The target is bacterial single-stranded DNA-binding protein: MPEQNYVLIAGRLTRDPELRFTQKGLPVCSFDVAVNRRYKDQATGEWKDDTTYVPVTVWGPMGEKCKERVKKGSPVHVEGRLSSSDYVDKTGQKRKVIRLVAKRVQFLAVATPGETSGAPETAETEAATDKASDSSGIEEVPF

The starting design is a 65-residue minibinder: GEPVFPIKAKNEEDFKAQAYDNYYEYLAKERGEDPKSEAFSERVADEAEEYSERQYEAAKAAANQ

Predicted starting complex, target first:
Amino acid sequence: MPEQNYVLIAGRLTRDPELRFTQKGLPVCSFDVAVNRRYKDQATGEWKDDTTYVPVTVWGPMGEKCKERVKKGSPVHVEGRLSSSDYVDKTGQKRKVIRLVAKRVQFLAVATPGETSGAPETAETEAATDKASDSSGIEEVPF
Amino acid sequence: GEPVFPIKAKNEEDFKAQAYDNYYEYLAKERGEDPKSEAFSERVADEAEEYSERQYEAAKAAANQ
Repeated sequence: MPEQNYVLIAGRLTRDPELRFTQKGLPVCSFDVAVNRRYKDQATGEWKDDTTYVPVTVWGPMGEKCKERVKKGSPVHVEGRLSSSDYVDKTGQKRKVIRLVAKRVQFLAVATPGETSGAPETAETEAATDKASDSSGIEEVPF
Repeated sequence: GEPVFPIKAKNEEDFKAQAYDNYYEYLAKERGEDPKSEAFSERVADEAEEYSERQYEAAKAAANQ
């Protein structure tokens, strides 16, 4: 069987992220992402929303960065793999929990109604990274 | 050949967290990289998660003895 397990989602945090640490001090950040989809209801012609909620776990320094950089409502892209665990709840029922274990998290600019401007972070929009580049990323050697 | 570390854990989640942590530290040392580096943590995330899953399954199999 092919060994494929890769997920990419984009959405907004439903609550502030939770940061905790392992016994050896490795950060572990947890949060939920609301992934929205708009569709047109064929019967009424109205646009409607459908939201999927994905629990995300981010290990290590990237997880610590998440705790510092995002809060409830923050938009993110997350790519990683699904992981499941079983546990027995207090009623004796076997439960399965599925999480997205992040390989990479990207912090998106906050979109405003006017788009492209808005949150204080707008000044960094083109700098999803530090760059002297980018359209501007090519300082002296454009190609 | 991957390393194996003794783990005492109260449940699956705790076991996997310790296994992840152990292997993360091992990889940082083996590759001469900074464990506090975001780039390093991104590069090893899949490996460390897969390792933690393999170790848990191996521990379960051993416990069936």

All structures and all shifts in binding described here are computed, not measured.

The first trial, A17E in the binder's first helix, is predicted to bind more tightly than the starting design. The alanine only grazes target W59, whereas the glutamate lies against T22 and W59 and forms a salt bridge with target R20. The gain probably comes from a side chain long enough to cover this patch of strand and bring a negative charge to the arginine. This variant becomes the template, the best design so far and the one on which a new change is made.

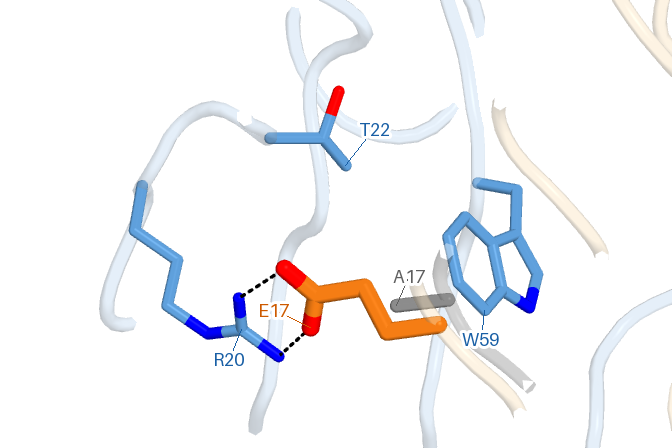
A17E beside target R20, T22 and W59, with the old side chain in gray, the new one in orange and target residues in blue. Only one of the repeated predictions is pictured each time, with dashes for its possible hydrogen bonds; some don't hold up in repeat predictions, and the text doesn't count them.

D21R, one turn along the same helix, is expected to reduce affinity sharply. In the template, D21 hydrogen bonds to target T22 and to the backbone of target K24. The arginine variant cannot be placed reliably on the target, so its contacts are unknown. A likely cause is that it gives up those bonds while bringing a positive charge close to the lysine. The template keeps D21.

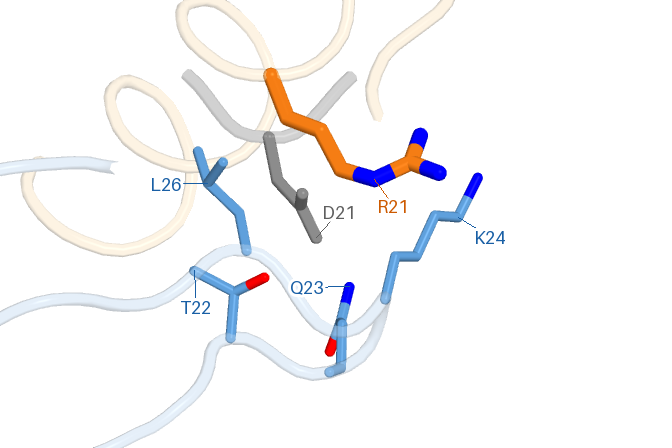
D21R with target T22, Q23, K24 and L26.

With S41L, in the second helix, the binder is predicted to bind much more weakly. The serine rests against P61, at the start of a target helix. No dependable structure of the complex emerges with leucine, and the serine's modest contact does not by itself explain so large a loss. The change is dropped.

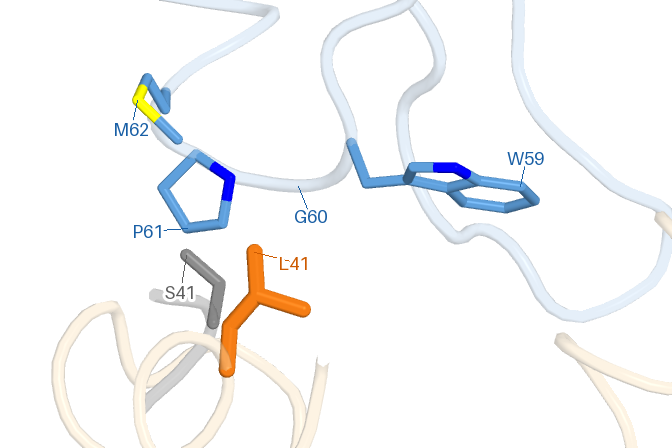
S41L with target W59, G60, P61 and M62.

Back in the first helix, Y20S is expected to cause a large drop in affinity. The tyrosine ring lies against target L26 and W59, a hydrophobic patch on the strands. How the serine variant would sit is uncertain, but so small and polar a side chain presumably leaves the patch uncovered. Y20 stays.

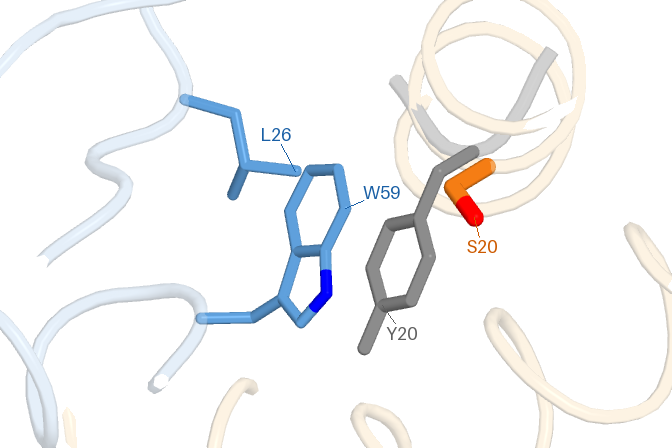
Y20S with target L26 and W59.

D21E leaves predicted binding about where it was. The glutamate keeps the hydrogen bond to target T22 and reaches L26, but loses the bond to the backbone of target K24. Elsewhere, binder S41 gains a hydrogen bond to the backbone of target M62, and binder E25 no longer rests against K24. These exchanges appear to cancel, suggesting that either acidic residue suits the site. The template retains aspartate.

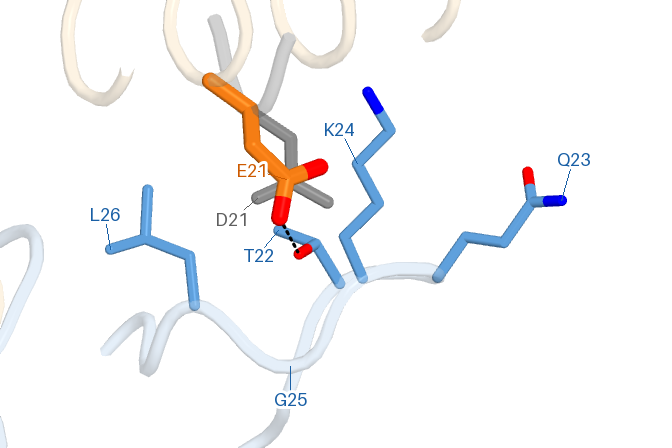
D21E alongside the target stretch from T22 to L26.

The next trial, E49I in the second helix, is expected to have little effect on affinity. The glutamate hydrogen bonds to target S83, pairs with R99 and touches V101. Isoleucine gives up the polar interactions and sits against target R81 and V101. Nonpolar contact seems to make up for what is lost, so this part of the sheet may not need a charge at binder position 49. The change is not carried forward.

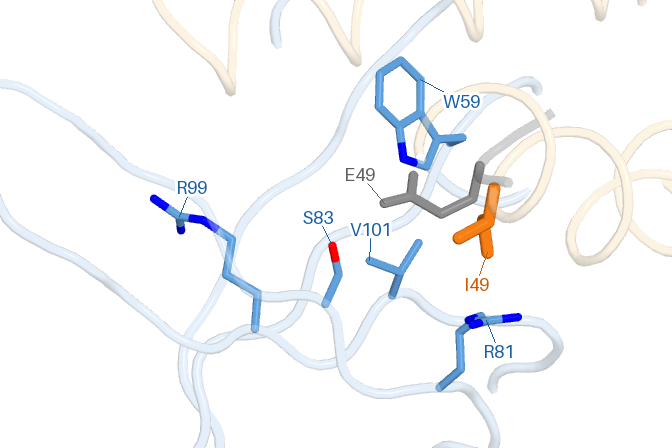
E49I with target W59, R81, S83, R99 and V101.

For Y24K, in the first helix, the prediction is far weaker binding. Y24 leans on target L26, which binder Y20 also covers. The lysine variant yields no trustworthy bound arrangement. Plausibly a flexible, charged chain is a poor substitute for a ring against leucine, especially with the target's own K24 nearby. The tyrosine is kept.

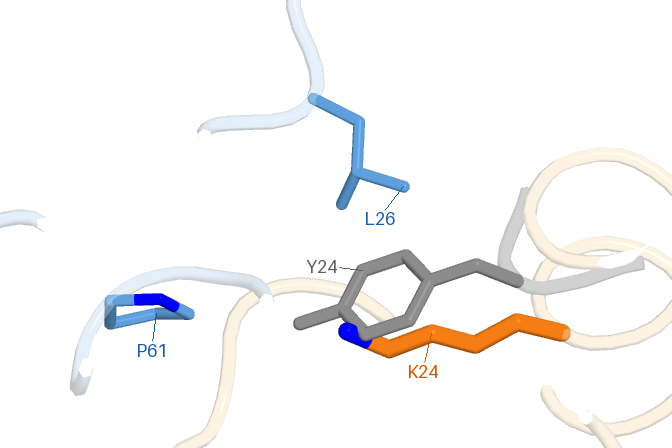
Y24K with target L26 and P61.

S41W is predicted to bind about as tightly as the template. Where serine touches only target P61, tryptophan spreads over W59, P61, M62 and K103 and hydrogen bonds to the W59 backbone. Farther along the helix, binder E49 takes over from E53 in pairing with target R81 and loses its bond to S83, which may offset the added contact. Since tryptophan fits here, bulk alone cannot explain the result with leucine. The template keeps serine.

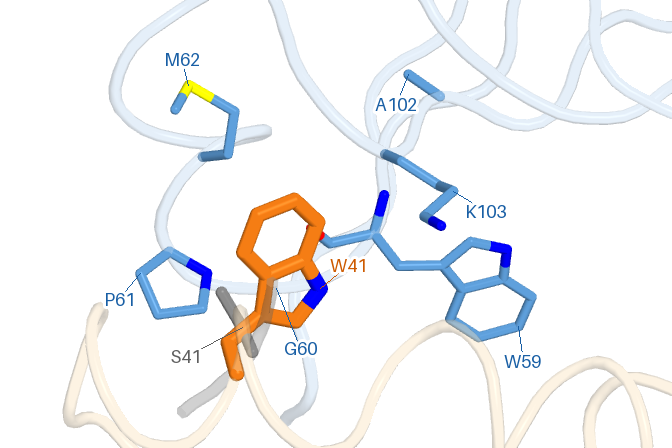
S41W with target W59, G60, P61, M62, A102 and K103.

E17H is expected to reduce affinity greatly. Histidine still touches target W59, but the salt bridge to R20 and the contact with T22 disappear, and binder D21 loses its hydrogen bond to the backbone of target K24. This supports the view that position 17 contributes through charge and reach, and that contact with the tryptophan is not enough. E17 remains.

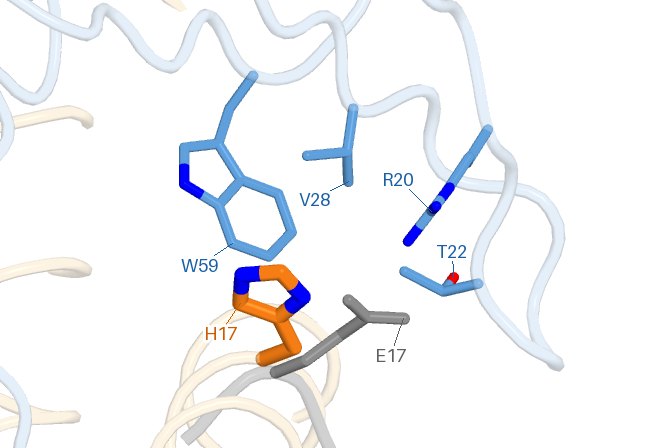
E17H with target R20, T22, V28 and W59.

Toward the end of the first helix, E25Y makes no appreciable difference to predicted affinity. The glutamate lies along K24, in a target loop, and forms a salt bridge with it. Tyrosine stays against that lysine and adds contact with target L26, apparently an even trade for the charge pair. The template is unchanged.

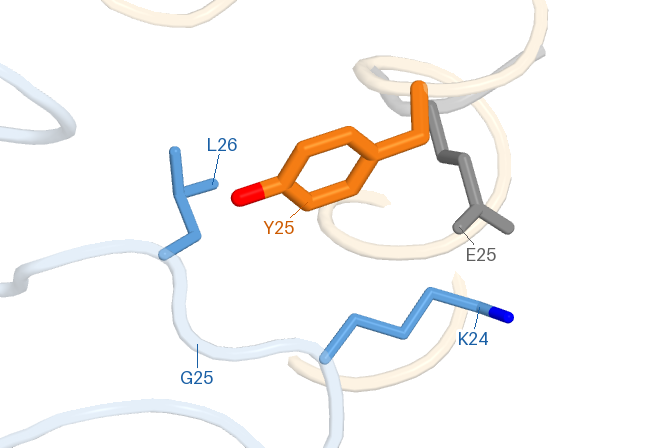
E25Y with target K24, G25 and L26.

Near the start of that helix, E13N is expected to leave affinity much the same. In the template, E13 has no consistent partner on the target, while the asparagine hydrogen bonds to target S85. Such a bond at the rim of an interface may be worth little, because water can satisfy the same groups. The change is not adopted.

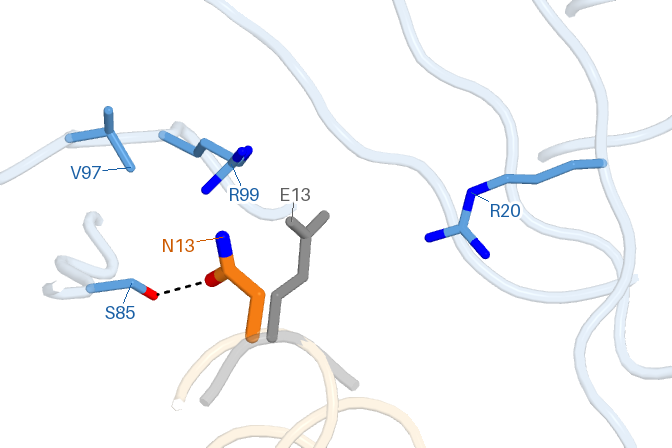
E13N with target R20, S85, V97 and R99.

The Y20V variant is predicted to bind more weakly. Valine maintains contact with target W59 but does not reach L26. New interactions appear elsewhere, a salt bridge from binder D46 to target R81 and a hydrogen bond from binder E49 to target W59, without making up the loss. Valine costs less than serine did, which suggests that hydrophobic character helps here but that it takes a larger side chain to span the patch. Y20 is retained.

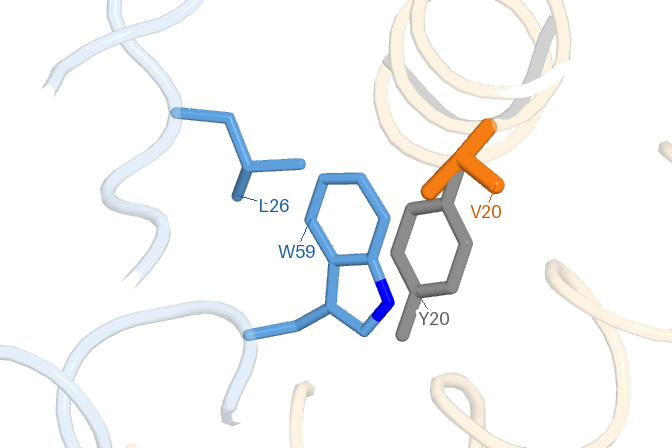
Y20V with target L26 and W59.

E49F is expected to enhance affinity. The glutamate's hydrogen bond to target S83 and salt bridge to R99 give way to a ring lying across target R81, S83 and V101. Binder D46 also replaces E53 as a salt-bridge partner of R81. As isoleucine was neutral at this position, the benefit probably owes something to the broad, flat ring, which covers S83 as well, though the shifted charge pairing may contribute. The F49 variant becomes the template.

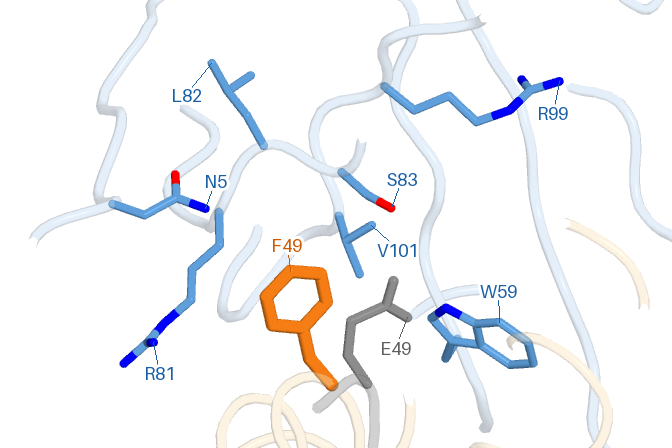
E49F with target W59, R81, L82, S83, R99 and V101.

On this new template, F49D is predicted to weaken binding. The aspartate touches target R81 and V101 and forms a salt bridge with the arginine, but no longer contacts S83. Binder D46 loses its own bridge to R81, and binder A45 comes away from target K103. The new charge pair thus seems merely to displace an existing one, at the cost of the ring's surface. F49 stays.

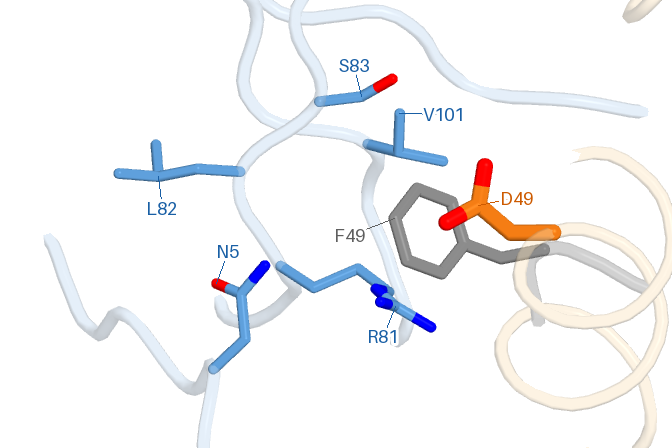
F49D with target N5, R81, L82, S83 and V101.

E42L, in the second helix, is expected to reduce affinity by a wide margin. E42 lies against target M62 and R104 and forms a salt bridge with the latter. Leucine preserves the methionine contact but loses the arginine altogether. With no other contact altered, the interaction with R104 is the likeliest reason this position matters. The template keeps the glutamate.

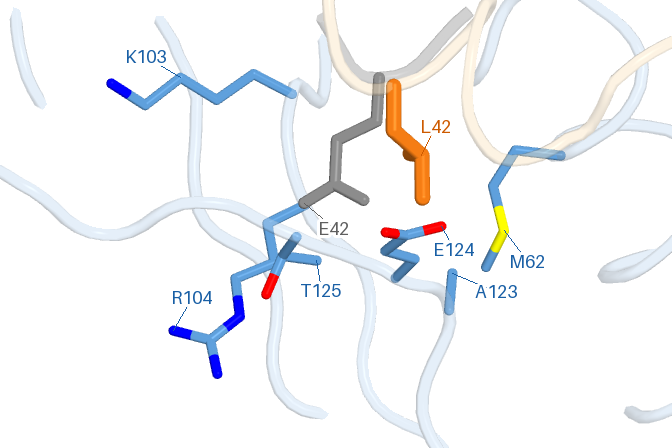
E42L with target M62, K103 and R104.

With E50M, next to binder F49, the design is predicted to bind more tightly. Methionine stays against target R81 without the glutamate's salt bridge. Elsewhere, binder N22 gains a hydrogen bond to target K24 and binder S41 gains one to the backbone of target M62, while binder A45 and D46 lose, respectively, a contact and a salt bridge with target K103. Because D46 already pairs with R81, a nonpolar neighbor may serve the arginine better than another acid, but these scattered shifts leave the cause uncertain. The change is kept.

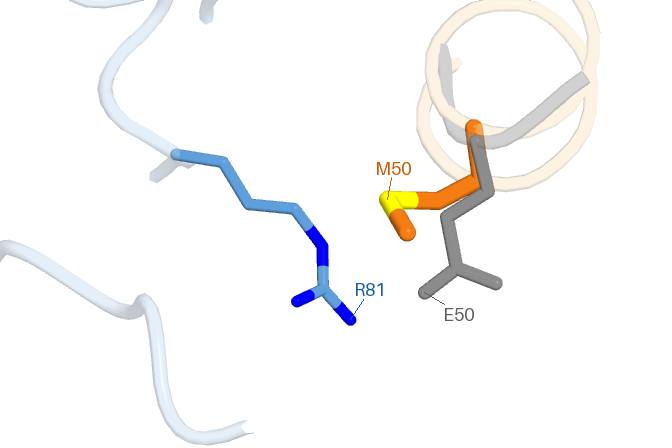
E50M with target R81.

The best design overall carries A17E/E49F/E50M and is predicted to bind far more tightly than the starting design, with a confidently modelled interface. Its sequence is: GEPVFPIKAKNEEDFKEQAYDNYYEYLAKERGEDPKSEAFSERVADEAFMYSERQYEAAKAAANQ

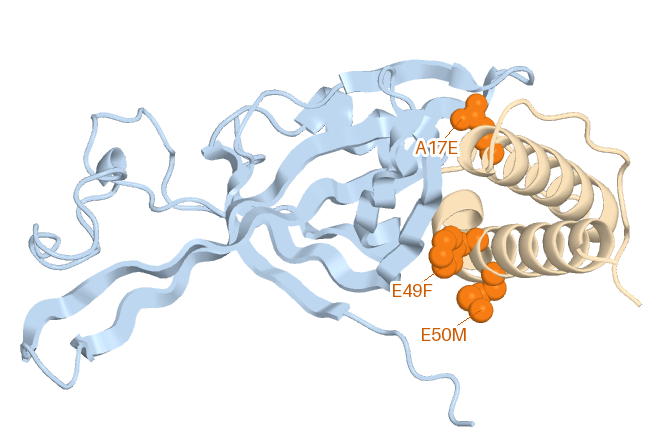
The final complex, with the target in pale blue, the binder in pale orange and the side chains of A17E/E49F/E50M as orange spheres.

Against this target, the predictions favor a binder that lays aromatic rings on the exposed strands and sets acidic residues against selected basic ones around them. On the first helix, that means Y20 over target L26 and W59, Y24 on L26, a glutamate at 17 to reach target R20, and either aspartate or glutamate at 21 beside target T22 and K24. On the second helix, they favor a glutamate at 42 for target R104, phenylalanine at 49 across target R81, S83 and V101, and methionine at 50 against R81, with binder D46 supplying that arginine's countercharge.

The changes to avoid, by the same predictions, are smaller side chains at binder position 20, a positive charge at 21 or 24, loss of the acid at 17 or 42, and aspartate in place of the ring at 49. Position 41 calls for care, since it accepts serine or tryptophan but not leucine, for reasons the contacts leave open. Positions 13 and 25 tolerate the substitutions tried, and there, as at 41, a new contact does not in itself bring tighter predicted binding.